The target is a bacterial galactosyldiacylglycerol synthase, or possibly one domain of it: MIKLKDKDTGLALDSITEEHLKFLVDQLEEESDEDQDYYLNQTTVDLFAAVDGADPALIDVLRKALNGREEMEIVWSRT

The site combines an acidic stretch (Asp26, Glu29, Glu30, Glu31), a strand bearing Tyr39, and helical surface around Leu28, Thr43, Thr44, Leu47 and Phe48. An 89-residue minibinder meets it with its first and third helices.

The binder starts as: SDEDEEEAFDRLMERYERHFRNYLKKQLKMDEDEVEEILQELRKQFRALREKKRQQGMTRKEFRKELMRLNGTFISEVMEERAKEEERQ

Predicted starting complex, target first:
């Protein structure tokens, strides 16, 4: 299970699956280093939602995390 | 190495352009000629950002964030232009 947090507020967000994290890494072209925070904005979530194979559950988590904001950063960790 | 880093930035630019193309075609239902005109301008802005990164030492993370912001700006411009065309008809 992957835990998400809002980087600015430190508040816990919904958890996601390993498959959800893989999707995010693939779309962002993130090199699998120690970089565990991702920038998101409304447009990027919309673009991800249009990708074939995007899980609506993941998209819902990301939209809820933005909570009407134009942009934010999330931090992930494994538990 | 410098060559590996340059390839990584090329892949980022290509990926974010592909996301944008996919959106224009699937969500906005644009035809291929219309999409290509828009992408030519997006590519110019991506290349300008890449040059800025080289001169100012922008990190890969910062570059990715700026690409995502450009996509947002460009979508807003596309939507605004489409709205103007509808008003003329």
């Amino acid at each position: 299970m992957i835990k998400l947090k809002d980087k600015d507020t430190g508040l816990a967000l919904d958890s996601i699956t390993e498959e959800h994290l893989k999707f995010l890494v693939d779309q962002l072209e993130e090199e699998s280093d120690e970089d565990q925070d991702y920038y998101l904005n409304q447009t990027t979530v919309d673009l991800f939602a249009a990708v074939d194979g995007a899980d609506p559950a993941l998209i819902d988590v990301l939209r809820k995390a933005l909570n009407g904001r134009e942009e934010m950063e999330i931090v992930w960790s494994r538990t | 190495s410098d060559e590996d880093e340059e390839e990584a930035f090329d892949r980022l630019m290509e990926r974010y352009e592909r996301h944008f193309r996919n959106y224009l075609k699937k969500q906005l239902k644009m035809d291929e000629d219309e999409v290509e005109e828009i992408l030519q301008e997006l590519r110019k802005q991506f290349r300008a950002l890449r040059e800025k990164k080289r001169q100012q030492g922008m990190t890969r993370k910062e570059f990715r964030k700026e690409l995502m912001r450009l996509n947002g700006t460009f979508i807003s411009e596309v939507m605004e232009e489409r709205a103007k065309e509808e008003e003329r008809q």

All structures and binding outcomes here are computed, with no experiment behind them. Each mutant is compared with the reference, the best design so far. Replaced residues are always the binder's, and the partners they touch are the target's.

Leu12 in helix 1 rests on Glu29, while Arg64 in helix 3 contacts Leu28 and pairs with Glu30. If Leu12→Ile/Arg64→Lys were built, would it beat the starting design?

Most likely, yes, and it becomes the reference. Ile12 still rests on Glu29. Lys64 keeps the salt bridge and hydrogen-bonds to the backbone of both Leu28 and Glu29, which may help, though neither replacement is tested alone.

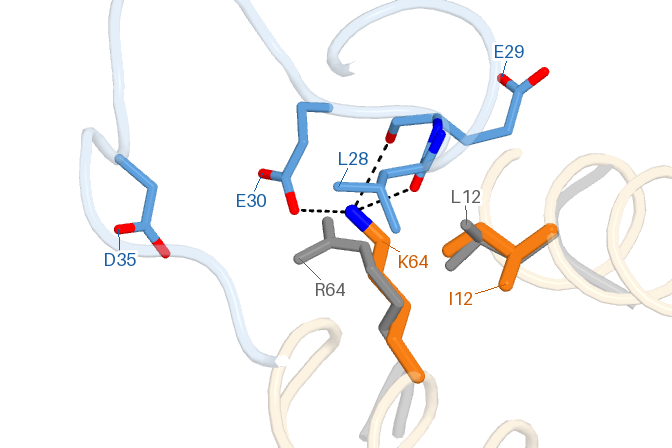
Leu12→Ile/Arg64→Lys near target Leu28, Glu29 and Glu30, with old side chains gray, new ones orange and target residues blue. Dashes in these pictures mark polar contacts in a single prediction; a bond that most other predictions lack is treated as absent in the text.

Arg11 and Arg15 pair with Glu29, Arg60 with Glu31, and Arg69 with Glu71. Does Arg11→Ala/Arg15→Val/Arg60→His/Arg69→Glu hold the target more firmly?

No, far less firmly, by prediction. All these salt bridges vanish, and Glu69 faces the like charge of the target's Glu71. Shedding so much positive charge probably suits this acidic surface poorly.

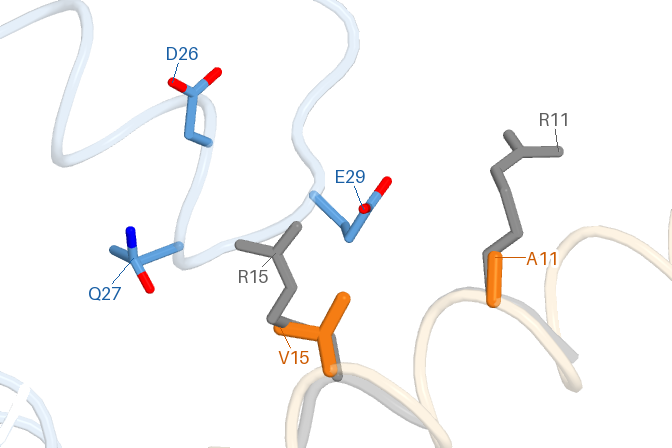
Arg11→Ala/Arg15→Val beside target Asp26, Gln27 and Glu29.

In helix 1, Phe20 grazes Leu47 and Asn22 hydrogen-bonds to the Ala50 backbone. Is Phe20→His/Asn22→Glu an improvement?

No, it is a large predicted regression. His20 remains marginal, Glu22 finds no steady partner, and binder Lys26 loses its salt bridge to Asp52. Added negative charge near that aspartate may be unwelcome.

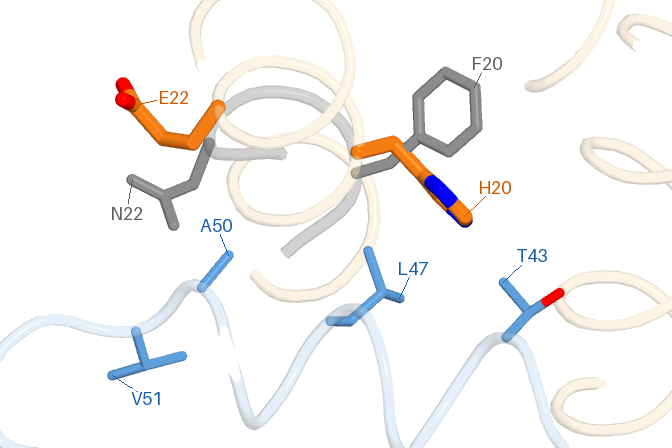
Phe20→His/Asn22→Glu with target Thr43, Leu47, Ala50 and Val51.

Besides pairing with Glu29, Arg15 hydrogen-bonds to Asp26 and Gln27. Is binding preserved, improved or reduced by Arg11→Lys/Arg15→Gln/Asn22→Arg/Arg60→Lys?

Reduced, in the model. Lys60 keeps Glu31, and Arg22 trades its hydrogen bond for contact with Ala50 and Val51. Neither Lys11 nor Gln15 forms a salt bridge with Glu29, a plausible cause of the loss.

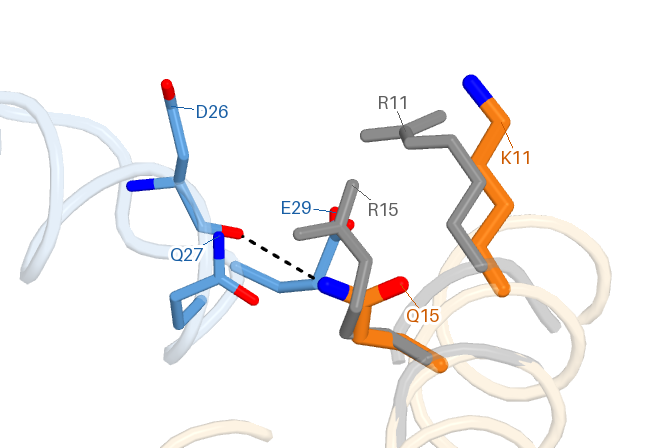
Arg11→Lys/Arg15→Gln beside target Asp26, Gln27 and Glu29.

Does Arg11→Gln/Arg15→Lys, at the same two partners of Glu29, weaken binding?

No, predicted binding looks unaffected, and the reference stays. Gln11 hardly reaches Glu29, but Lys15 pairs with both it and Asp26. A positive charge at 15 seems sufficient here.

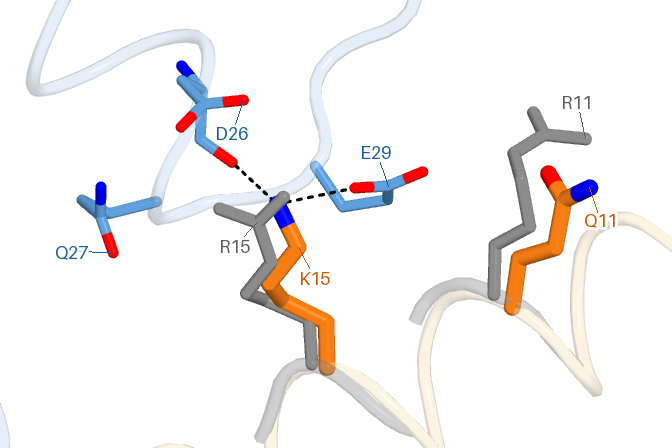
Arg11→Gln/Arg15→Lys beside target Asp26, Gln27 and Glu29.

Ile12 lies against Glu29, and Tyr16, a turn along helix 1, against Leu28. Would Ile12→Leu/Tyr16→Ile outdo the reference?

Probably not; it is expected to fall far short. Leu12 touches Leu28 and Glu29, but Ile16 loses contact with the target, perhaps because it lacks the ring's reach.

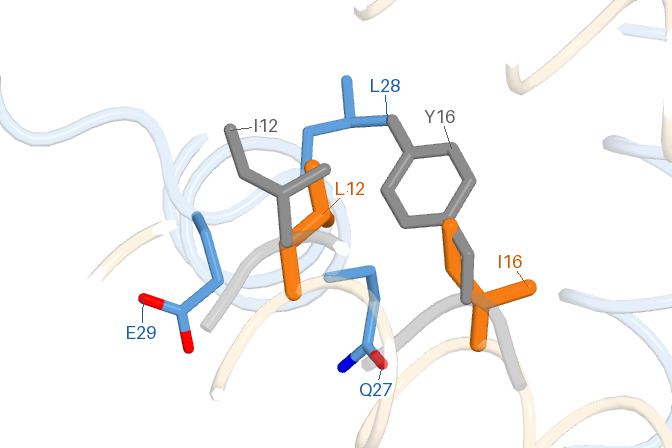
Ile12→Leu/Tyr16→Ile near target Gln27, Leu28 and Glu29.

His19 hydrogen-bonds to Gln27 and leans on Leu47 and Phe48. With Tyr16 on Leu28 also changed, does Tyr16→Ile/His19→Leu leave the target more firmly bound?

No, less firmly, as computed. Leu19 keeps the hydrophobic contacts but drops Gln27. Ile16 again touches nothing steadily, making it the common suspect.

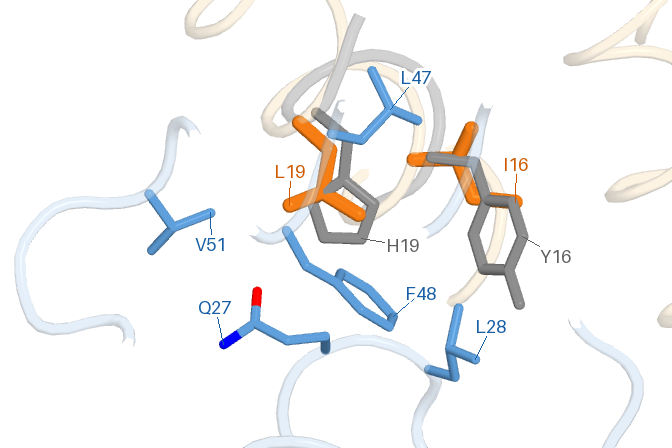
Tyr16→Ile/His19→Leu with target Gln27, Leu28, Leu47 and Phe48.

In helix 3, Met68 sits against Tyr39 and Thr44, and Gly72 only brushes Thr43. Does Met68→Gln/Gly72→Ala improve binding?

Yes, a predicted improvement, and both replacements are carried forward. Gln68 keeps the packing and adds hydrogen bonds to Thr44 and the backbone of Tyr39 and Asn41. Ala72 sets a methyl group against Thr43 and should favor the helix. Either could contribute.

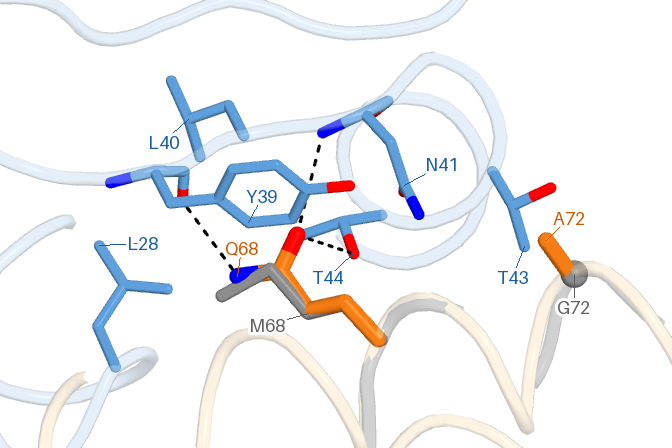
Met68→Gln/Gly72→Ala with target Tyr39, Asn41, Thr43 and Thr44.

The binder's Gln27 touches Ala50, and Arg69 pairs with Glu71. What becomes of binding after Gln27→Val/Arg69→Asn?

It is preserved in the prediction, so the reference stands. Val27 scarcely meets Ala50, and Asn69 exchanges the salt bridge for a hydrogen bond to Tyr39. Neither original contact appears essential.

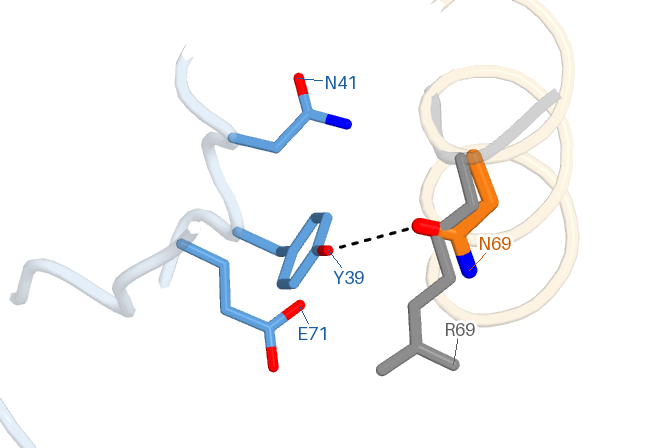
Arg69→Asn near target Tyr39, Asn41 and Glu71.

Arg11 pairs with Glu29, Tyr23 covers Asp46 and Leu47, Gln68 bonds to the strand, and Asn71 touches Leu47. Does Arg11→Asn/Tyr23→Gln/Gln68→Arg/Asn71→Ala weaken binding?

Yes, the model has it much weaker. The binder shifts, Gln23 and Ala71 lose contact, and Arg68 reaches Leu28 while giving up Thr44. Thinner cover over Leu47 and the lost Gln68 bonds are both likely costs.

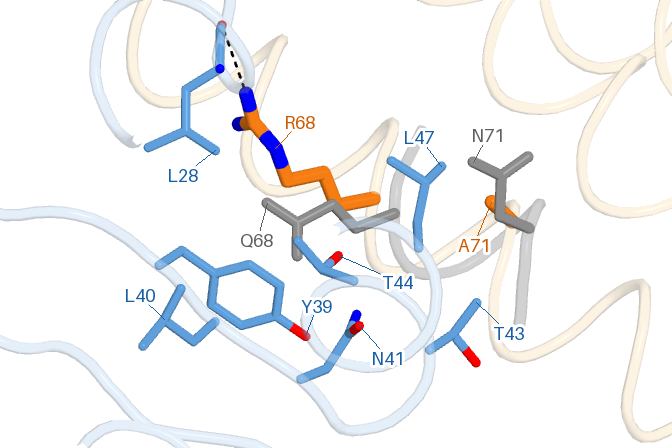
Gln68→Arg/Asn71→Ala with target Leu28, Tyr39, Thr44 and Leu47.

Tyr16 meets Leu28, His19 spans Gln27, Leu47 and Phe48, Arg69 pairs with Glu71, and Ile75 touches Thr43. Would Tyr16→Phe/His19→Leu/Arg69→Asn/Ile75→Leu beat the reference?

Most likely, yes, and it takes over as the reference. Phe16 stays on Leu28, Leu19 lies on Leu47 and Phe48, Asn69 bonds to Tyr39, and Leu75 keeps Thr43. Leucine may suit that hydrophobic patch when a ring remains at 16, but the credit cannot be divided.

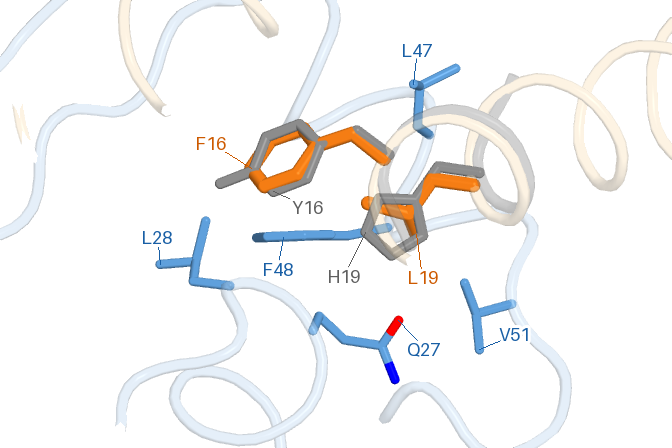
Tyr16→Phe/His19→Leu with target Gln27, Leu28, Leu47 and Phe48.

Lys84 and Arg88, at the end of helix 3, have no steady partners. Does Lys84→Ala/Arg88→Leu give a firmer hold?

No, the modelled hold is about as firm, and the mutant is set aside. The new residues are also clear of the target, so charge here seems to matter little.

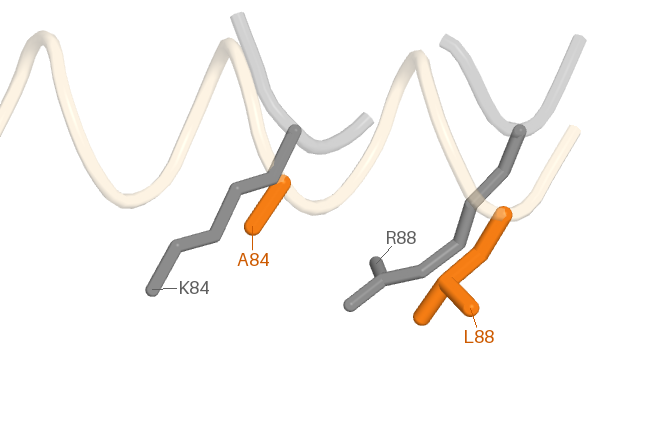
Lys84→Ala/Arg88→Leu, with no target residue close enough to draw.

Tyr23 lies over Asp46 and Leu47, while Glu51 in helix 2 is off the interface. Is Tyr23→Phe/Glu51→Ala an improvement?

No, predicted binding is neither better nor worse, and the reference remains. Phe23 keeps both contacts and Ala51 makes none, suggesting that the tyrosine hydroxyl is dispensable.

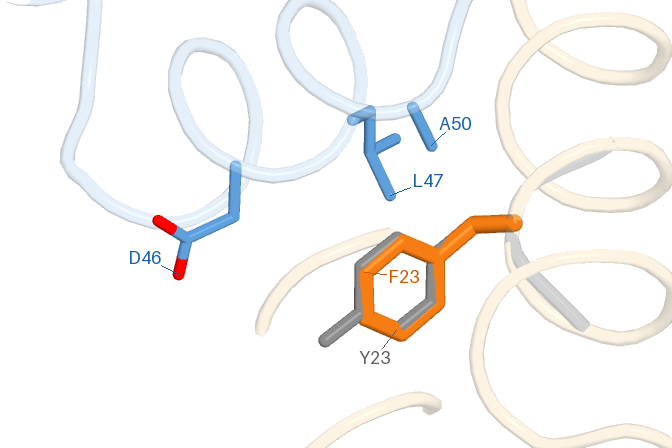
Tyr23→Phe with target Asp46, Leu47 and Ala50.

Leu19 rests on Leu47 and Phe48, and Lys64 grips Glu30 and the nearby backbone. Is binding preserved, improved or reduced by Leu19→Glu/Lys64→Asn?

Sharply reduced, by prediction. Glu19 leaves that patch for Val51, and Asn64 keeps only the bond to Leu28. A charge beside hydrophobic residues and a lost salt bridge could each hurt.

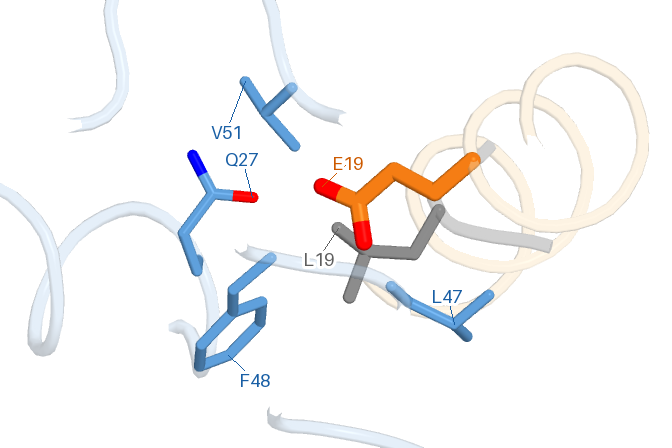
Leu19→Glu with target Gln27, Leu47, Phe48 and Val51.

Phe16 contacts Leu28, and Leu75 contacts Thr43. Does Phe16→Tyr/Leu75→Gln weaken binding?

No, computed binding looks unaffected, and the reference is kept. Tyr16 adds a hydrogen bond to the Leu28 backbone, and Gln75 bonds to Thr43 and Asp46. These may merely repay the cost of shedding water.

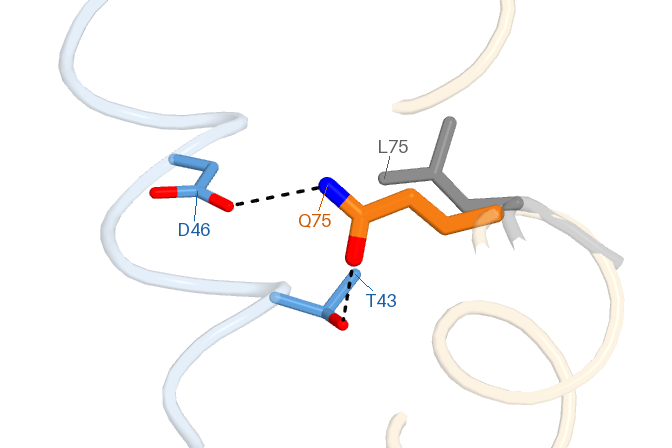
Leu75→Gln beside target Thr43 and Asp46.

Ile12 and Lys64 both meet the stretch around Glu29. Would Ile12→Leu/Lys64→Tyr bind better than the reference?

Probably not; it is predicted to fall well short. Leu12 only skims Leu28, and Tyr64 settles against Leu28 and Tyr39, abandoning Glu30. Binder Phe16 also loses Leu28. The missing charge is a likely cost, though Leu12 may share the blame.

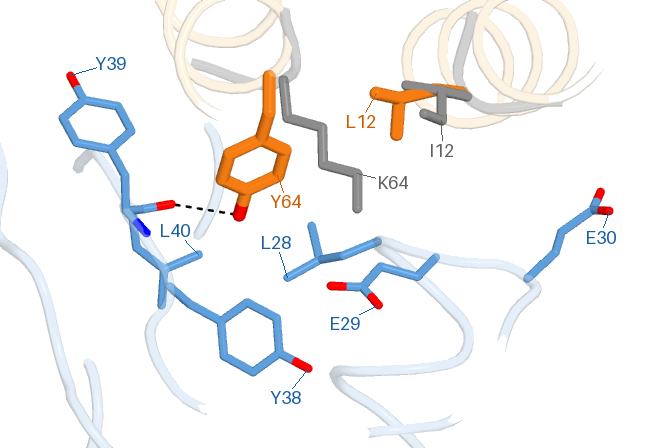
Ile12→Leu/Lys64→Tyr with target Leu28, Glu29, Glu30 and Tyr39.

Phe20 grazes Leu47, and Arg60 pairs with Glu31. Does Phe20→Thr/Arg60→Val leave the target more firmly bound?

No, about as firmly in the model, so the reference holds. Thr20 is still marginal and Val60 has no partner, which suggests that the Glu31 salt bridge is optional.

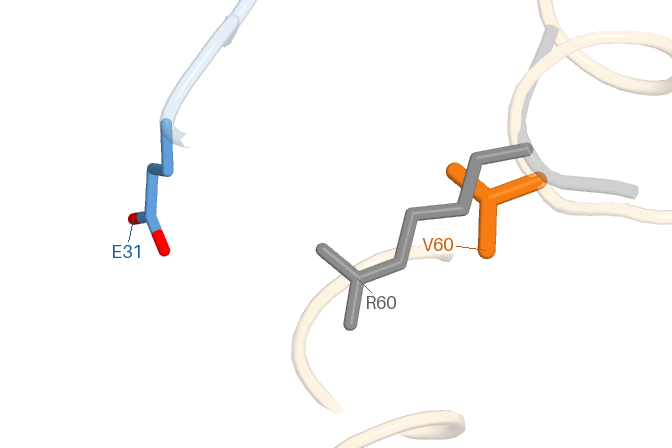
Arg60→Val near target Glu31.

Phe20 sits at the edge of Leu47, while Tyr23 covers it and Asp46. Does Phe20→Asp/Tyr23→Asp improve binding?

No, it is a large predicted regression. Asp20 hardly touches the target, and Asp23 retains only Leu47. Carboxylates probably fit badly beside a leucine and the acidic Asp46.

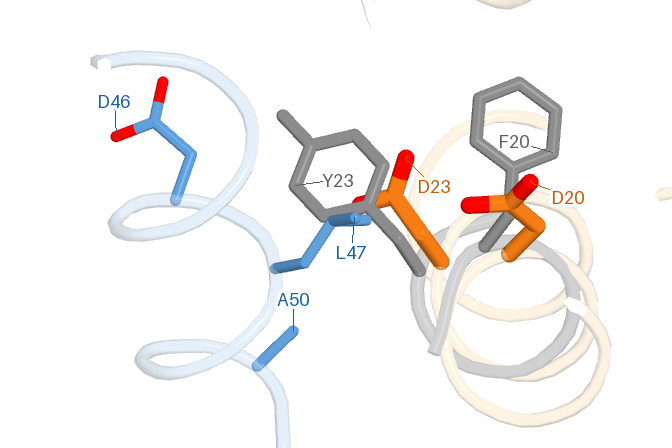
Phe20→Asp/Tyr23→Asp with target Asp46, Leu47 and Ala50.

The best design overall carries Leu12→Ile/Tyr16→Phe/His19→Leu/Arg64→Lys/Met68→Gln/Arg69→Asn/Gly72→Ala/Ile75→Leu. It is predicted to bind far better than the start, with a confidently modelled interface.

Its sequence is: SDEDEEEAFDRIMERFERLFRNYLKKQLKMDEDEVEEILQELRKQFRALREKKRQQGMTRKEFKKELQNLNATFLSEVMEERAKEEERQ

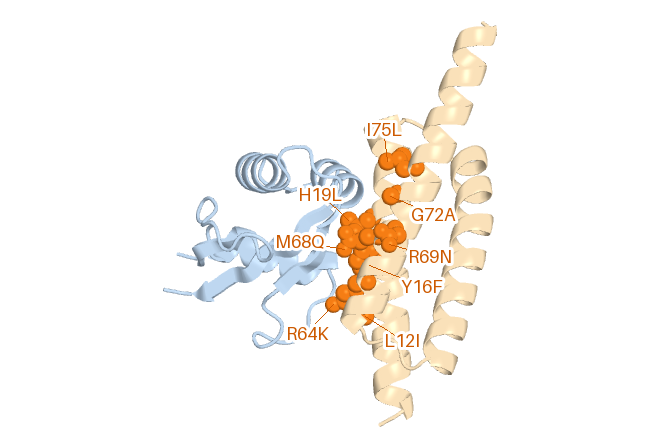
The final complex, with the target pale blue, the binder pale orange and side chains that differ from the start as orange spheres.

What does this target want from a binder? The predictions favor arginine or lysine at binder position 15 and lysine at 64, facing the target's Glu29 and Glu30, with isoleucine at 12. They favor aromatic rings at 16 and 23 and leucine at 19, covering the target's Leu28, Leu47 and Phe48. Glutamine at 68 supplies hydrogen bonds along the target's strand, accompanied by alanine at 72.

Binder positions 11, 27, 60, 69 and 75 look more tolerant, as do 51, 84 and 88 off the interface. The predictions count against acidic residues at 19, 20, 22 and 23, loss of the ring at 16 or 23, and loss of positive charge at 15 or 64. Because every mutant combines replacements, each of these preferences is an inference.